# A nanobody against a Cetobacterium DUF1934 protein

The binder covers a largely β-stranded face of a DUF1934 domain-containing protein from Cetobacterium, where aromatic and aliphatic side chains lie among polar and acidic ones. All structures and outcomes here are computer predictions, not measurements.

Target: MIKLKIDSIDKFGERTIEEVEAIKIEEHNSIIYRYSNEYGKTMMRISEKLIEIIRTGEIESSQIIIEGETTDFIYKTPYIHATFQLYTKKVEYKEKELTIYYSIYDNNVEINKLKIRVRELSNEIIN

Starting nanobody: QVQLVESGGGLVQAGGSLKVSCAASGRPTPILFMAWFRQAPGKEREFVSGIFWSGSTSYADSVKGRFTISRDNTKNTVSLQMDSLKPEDTAVYYCAALGVGSLFHPDGTDLFYWGQGTQVTVSS

A model of the two together, with the target as the first chain:
């Protein structure tokens, strides 16, 4: 297991920093992170041109992130089923850090804009 | 992280009208979706009406044409105007909100939040 640091800030200045313990799987053309918490499981697949994030559990969601494209973002809870649009302005890989800039839309209205950074912390054995 | 406070419940005669309101606080971010649910004694909590940040609305069939949901995005408030009330509308009405951070984090920053509820009683 490895540690991931996930650091996000939205257009309102709300910042969230989390560290998660993840299983890393290296494939020929992609990296997969799998992690879980009390709310469910997450799979993040990172490839050269595409990032896929799938959450299952109490909250179910699916995101596809492609630089320069608008994609569907599907979000489900026991109470609602919603589809939003996700426009990804930029995806950067620098020094083993993934940075994503995207906007979330509902019915053509921008509801938020985020900068998200994901990086591995040192490959330490997790107790 | 989102705190919801309902108001405006009470007792009303059948055929009457009542307005319930809910204010959301605790974060400056937009609340993606705000909704009203209700729970009558001995029944499960049921969806009544919801409204997205964009203004798109939905209604349960049982209230369609009688209830009107609205929201003020500047104040993060939602209101439910209830007209032509029937005894079967008697319930505790709960405000609910979808807290939206990045929707990227696994830690529940996009949890569905609930208020404490306000009683609506419709007498025959």

Numbering is sequential along each chain, without an antibody scheme. Residues are the binder's unless assigned to the target. Each mutant is built on and compared with the running best, initially the starting nanobody.

## 1. S54G, S102M, D110P

In CDR2, Ser54 hydrogen-bonds to target Asp106 and lies against target Val109. In CDR3, Ser102 grazes target Ser8, Leu114 and Ile116, and Asp110 grazes target Ile59.

The mutant ranks about level and is not kept. Glycine cannot make a side-chain hydrogen bond, but the pose is too uncertain to interpret.

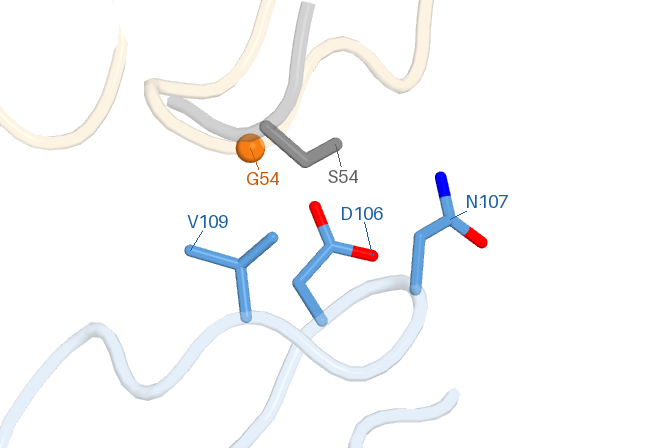
S54G near target Asp106, Asn107 and Val109, with the old side chain gray, the new orange and the target blue. Dashes in these pictures mark polar contacts in a single prediction; the text counts only contacts that most of the models share.

## 2. L98W, G101E, H105M

In CDR3, Leu98 rests on target Tyr75 and Gly101 skims target Leu114. His105 contacts target Ile6 and Thr16 and hydrogen-bonds to target Ser8, Glu18 and, through backbone, Arg55.

The prediction hardly moves, so the running best stays. Trp98 hydrogen-bonds to target Tyr75 and reaches target Ile80 and Phe84, while Glu101 finds no steady partner. Met105 loses the histidine's side-chain hydrogen bonds. Gains and losses may cancel.

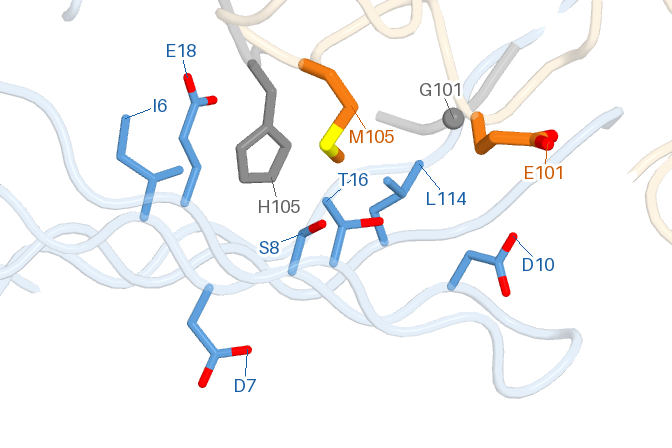
H105M and G101E with target residues including Ser8, Thr16, Glu18 and Leu114.

## 3. R27K, H105Y

Arg27 in CDR1 lies against target Glu14, and His105 hydrogen-bonds to target Ser8, Glu18 and Arg55.

The calculation has no real preference, and neither substitution is kept. Lys27 forms a salt bridge with target Glu14, while Tyr105 only leans on target Arg55. Either the bridge compensates, or the histidine's bonds matter less than they appear to.

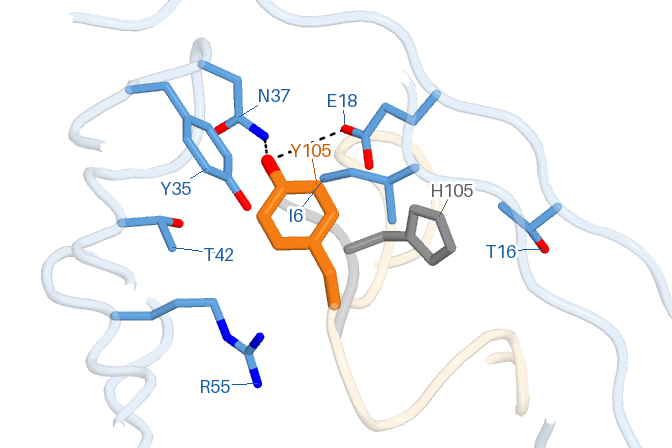
H105Y among target residues including Ile6, Thr16, Glu18 and Arg55.

## 4. T29D, P30R, D107R

Thr29 and Pro30 in CDR1 both sit on target Phe12. Asp107 in CDR3 lightly touches target Glu18, Asn37 and Tyr39.

This mutant comes out ahead in the prediction and becomes the running best. Asp29 only grazes target Phe12, but Arg30 packs against that residue, hydrogen-bonds to its backbone and forms a salt bridge with target Glu14. Arg107 contacts target Glu18. Positive charge plausibly suits these acidic neighbors, though no substitution is tested alone.

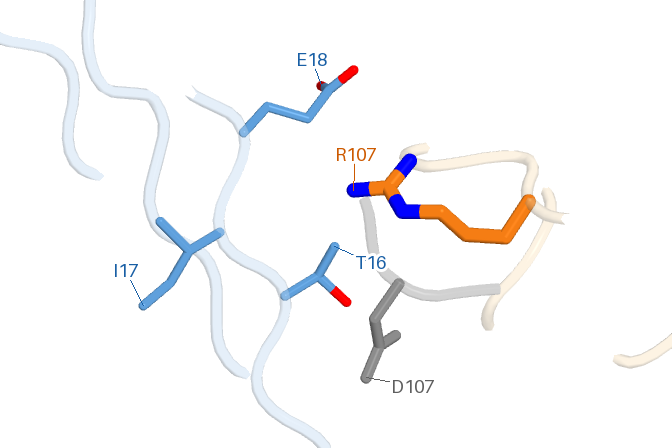
D107R beside target Thr16, Ile17 and Glu18, with the old binder laid onto the new pose.

## 5. L32K, G101D, G108S

Leu32 in CDR1 lies on target Phe84 and Ile111. Gly101 skims target Asp10 and Asn112, and Gly108 skims target Tyr39.

The mutant ranks far worse and is dropped. No reliable pose emerges, but lysine on a hydrophobic patch and aspartate near another aspartate are both plausible costs.

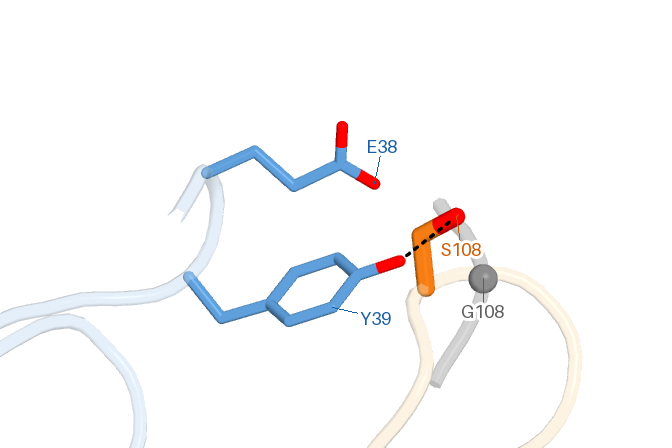
G108S beside target Glu38 and Tyr39.

## 6. D29E, F33L, L103S

In CDR1, Asp29 grazes target Phe12 and Phe33 rests on target Ile80. Leu103 in CDR3 nestles among target Phe73, Tyr75, Phe84 and Ile104.

These substitutions are predicted to impair binding and are discarded. The pose shifts, with Glu29 on target Phe12 and Leu33 still on target Ile80. Ser103 hydrogen-bonds to target Gln63 and, through backbone, Arg55, which probably cannot repay the lost hydrophobic packing.

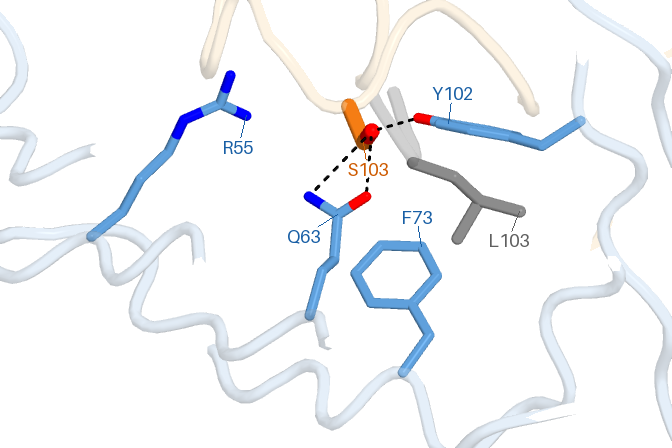
L103S with target Arg55, Gln63, Phe73 and Tyr102, the old binder laid onto the new pose.

## 7. D29Y, R30Y, F112L

Asp29 brushes target Phe12, while Arg30 holds that residue's backbone and pairs with target Glu14. Phe112 in CDR3 brushes target Tyr79.

The calculation disfavors the mutant, and it is set aside. Its pose is uncertain, but tyrosine cannot replace the salt bridge of Arg30, a possible cause.

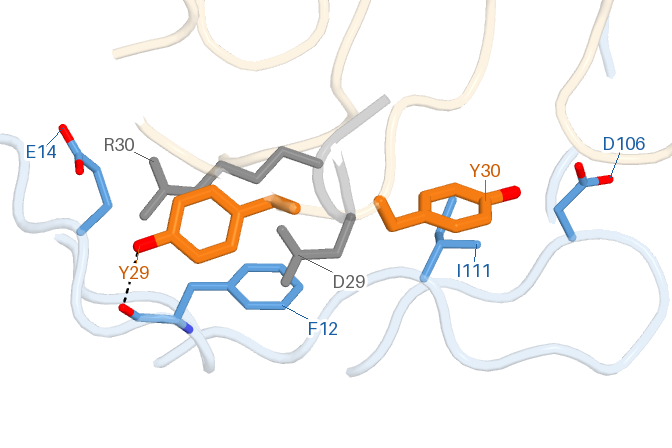
R30Y and D29Y with target Phe12, Glu14, Asp106 and Ile111.

## 8. D29L, G101V, L111F

Asp29 is just within reach of target Phe12, as Gly101 is of target Asp10 and Asn112. Leu111 in CDR3 packs against target Ile59 and Thr77.

The mutant is inferior by the score and goes no further. Val101 meets target Tyr75, but Leu29 and Phe111 make no lasting contact, and Arg30 loses its hydrogen bond and salt bridge. The added hydrophobic bulk may unsettle the loops.

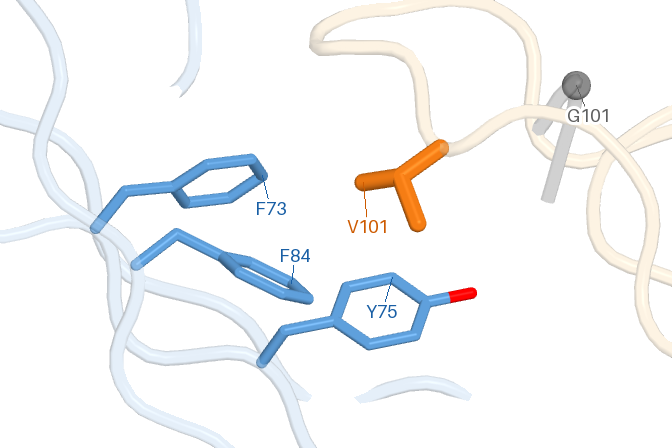
G101V near target Phe73, Tyr75 and Phe84, with the old binder laid onto the new pose.

## 9. F33L, S54T, G108F

Phe33 covers target Ile80. Ser54 now only skims target Asp106 and Asn107, and Gly108 skims target Tyr39.

This combination falls behind in the prediction and is dropped, with no dependable pose to explain why. F33L also appears in the disfavored mutant 6, hinting that the aromatic ring is useful.

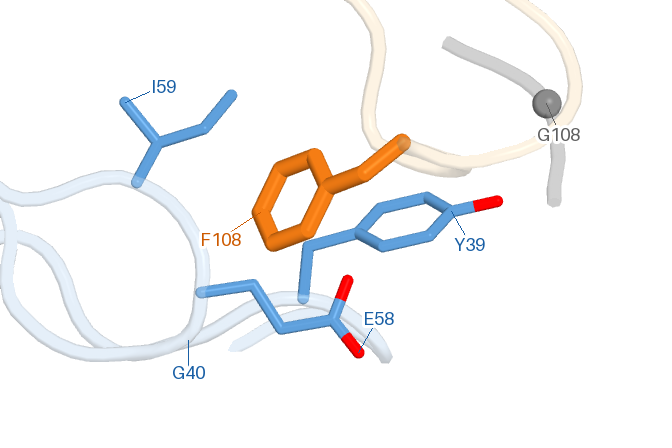
G108F near target Tyr39, Gly40, Glu58 and Ile59, with the mutant laid onto the earlier design's pose.

## 10. D29W, G108R

Asp29 and Gly108 make only glancing contact, with target Phe12 and Tyr39 respectively.

The ranking is essentially unchanged, and the running best stands. Trp29 packs against target Phe12 and Arg108 against target Tyr39, but Arg30 loses its hydrogen bond to the target backbone, perhaps offsetting the extra contact.

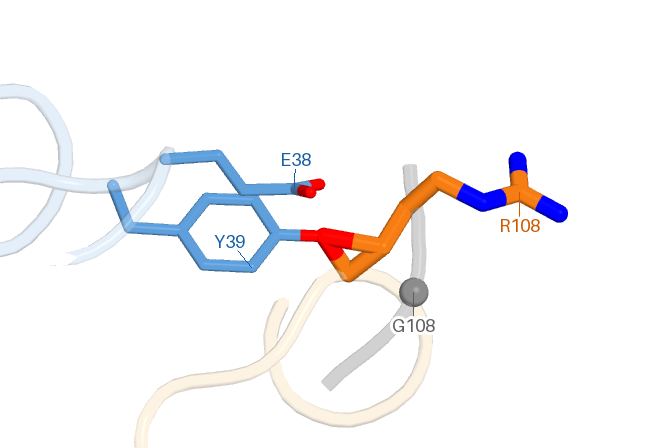
G108R beside target Glu38 and Tyr39.

## 11. V100A, F104Y

In CDR3, Val100 touches target Phe12 and Asn112. Phe104 lies against target Ser8, Leu114 and Ile116, with a backbone hydrogen bond to target Arg55.

Predicted binding is about the same, and the pair is not kept. Ala100 still touches target Phe12 and gains a backbone hydrogen bond to target Asn112. Tyr104 contacts target Arg55, Leu114 and Ile116, so the retained ring seems to do similar work here.

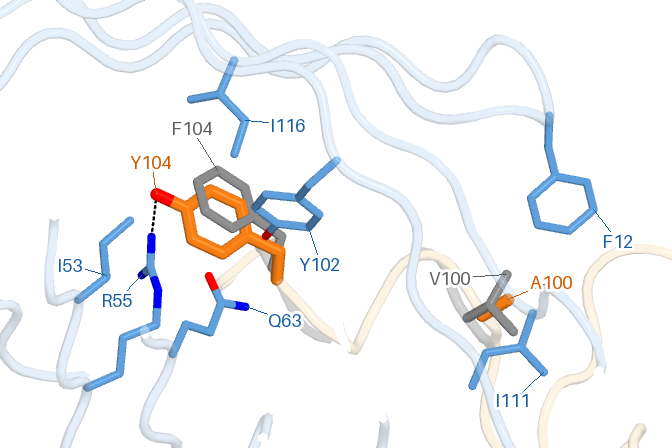
F104Y and V100A with target residues including Phe12, Arg55 and Ile116.

## 12. F52I, L98F, L103I

Phe52 in CDR2 brushes target Ile80, Ala82, Phe84 and Asp106, and Leu98 brushes target Tyr75 and Ile80. Leu103 sits among target Phe73, Tyr75, Phe84 and Ile104.

The mutant ranks worse and is discarded. In a shifted pose, Ile52 meets target Phe84 and Phe98 grazes target Tyr75. Ile103 keeps target Phe73 but moves toward target Ile53, Gln63, Tyr102 and Ile116. Both replacements of Leu103 accompany a shift, suggesting that leucine's shape helps seat the loop.

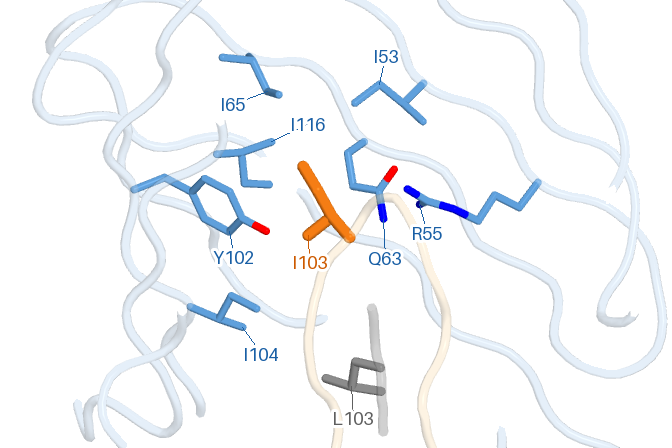
L103I with target residues including Ile53, Gln63, Tyr102 and Ile116, the old binder laid onto the new pose.

## 13. R27L, F33N, F52P

Arg27 now has no steady partner. Phe33 rests on target Ile80, and Phe52 lightly touches target Ile80, Ala82, Phe84 and Asp106.

The calculation disfavors this set, so it is dropped. The pose is unreliable, though removing both aromatic rings could leave that hydrophobic patch poorly covered, and proline could distort CDR2.

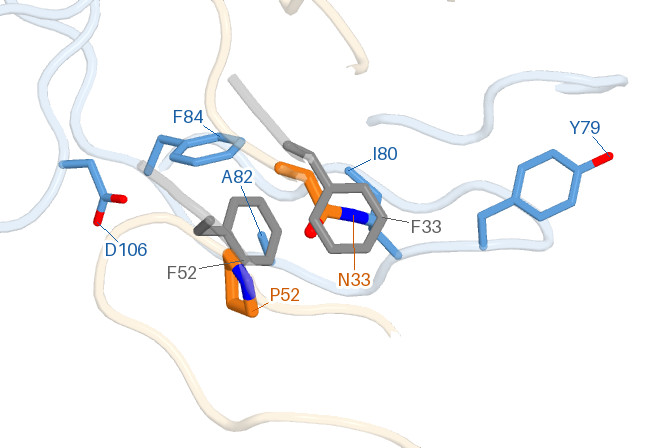
F52P and F33N with target Tyr79, Ile80, Ala82, Phe84 and Asp106.

## 14. G108R, T109G

Gly108 and Thr109, neighbors in CDR3, both skim target Tyr39.

The mutant comes out far ahead in the prediction and becomes the running best. Arg108 only grazes target Glu38 and Tyr39. However, Gly109 makes a backbone hydrogen bond to target Glu38, Arg107 and Leu111 make others to target Tyr39, and Pro106 packs against that tyrosine. Glycine's flexibility may let the loop settle closer. G108R brought no net gain alongside D29W, which points toward T109G or the pairing without isolating either.

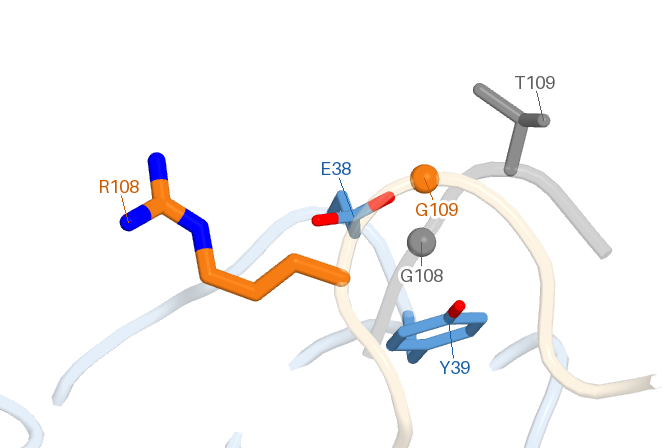
T109G and G108R beside target Glu38 and Tyr39.

## 15. S102E, F104Y

Ser102 grazes target Tyr75. Phe104 lies on target Ile6, Leu114 and Ile116, with a backbone hydrogen bond to target Arg55.

The result is far inferior by the score and is not kept. Glu102 still only grazes target Tyr75. Tyr104 keeps the hydrogen bond and target Leu114 but loses both isoleucines, and Leu32 and Trp53 lose target Phe84 and Ile111 respectively. Since F104Y is tolerated in mutant 11, the new charge or the altered loop setting may be responsible.

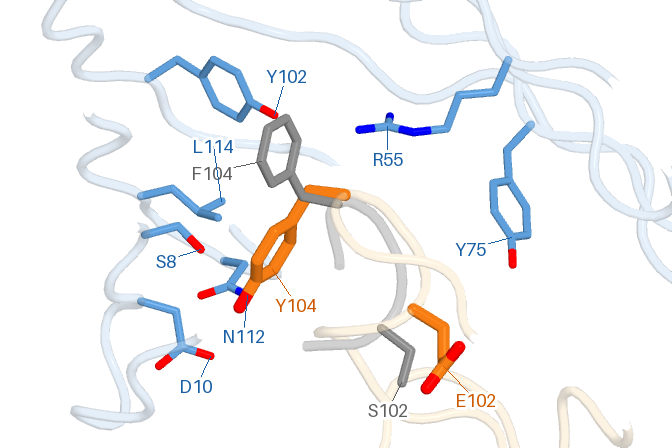
F104Y and S102E with target residues including Asp10, Arg55, Tyr75 and Leu114.

## What the predictions favor

The overall best is mutant 14, carrying T29D, P30R, D107R, G108R and T109G. It ranks far above the start, with a confidently modelled interface.

Final nanobody: QVQLVESGGGLVQAGGSLKVSCAASGRPDRILFMAWFRQAPGKEREFVSGIFWSGSTSYADSVKGRFTISRDNTKNTVSLQMDSLKPEDTAVYYCAALGVGSLFHPRRGDLFYWGQGTQVTVSS

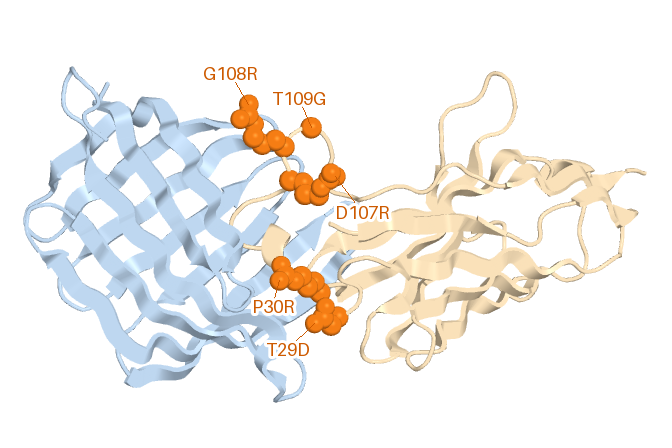
The final complex, with the target pale blue, the binder pale orange and side chains that differ from the start as orange spheres.

The predictions favor hydrophobic cover for the target's strands. Leu103 fits among target Phe73, Tyr75, Phe84 and Ile104, and Phe104 lies on target Ile6, Leu114 and Ile116. Leu32 covers target Phe84 and Trp53 covers target Val109 and Ile111, while Phe33, Phe52, Phe112 and framework Phe37 and Phe47 gather around target Tyr79 and Ile80.

Around that core, they favor arginine at binder position 30, pairing with target Glu14, and a stretch of CDR3 with Arg108 and Gly109 that brings its backbone to target Glu38 and Tyr39. His105 hydrogen-bonds to target Ser8, though earlier mutants replace it without net loss.

Because substitutions come in groups, the cautions are inferences. Avoid polar or charged residues at binder positions 32 and 103, loss of the ring at 33 or 52, loss of Arg30, and acid at 102. Extra hydrophobic bulk at the margins brings no predicted gain in these mutants.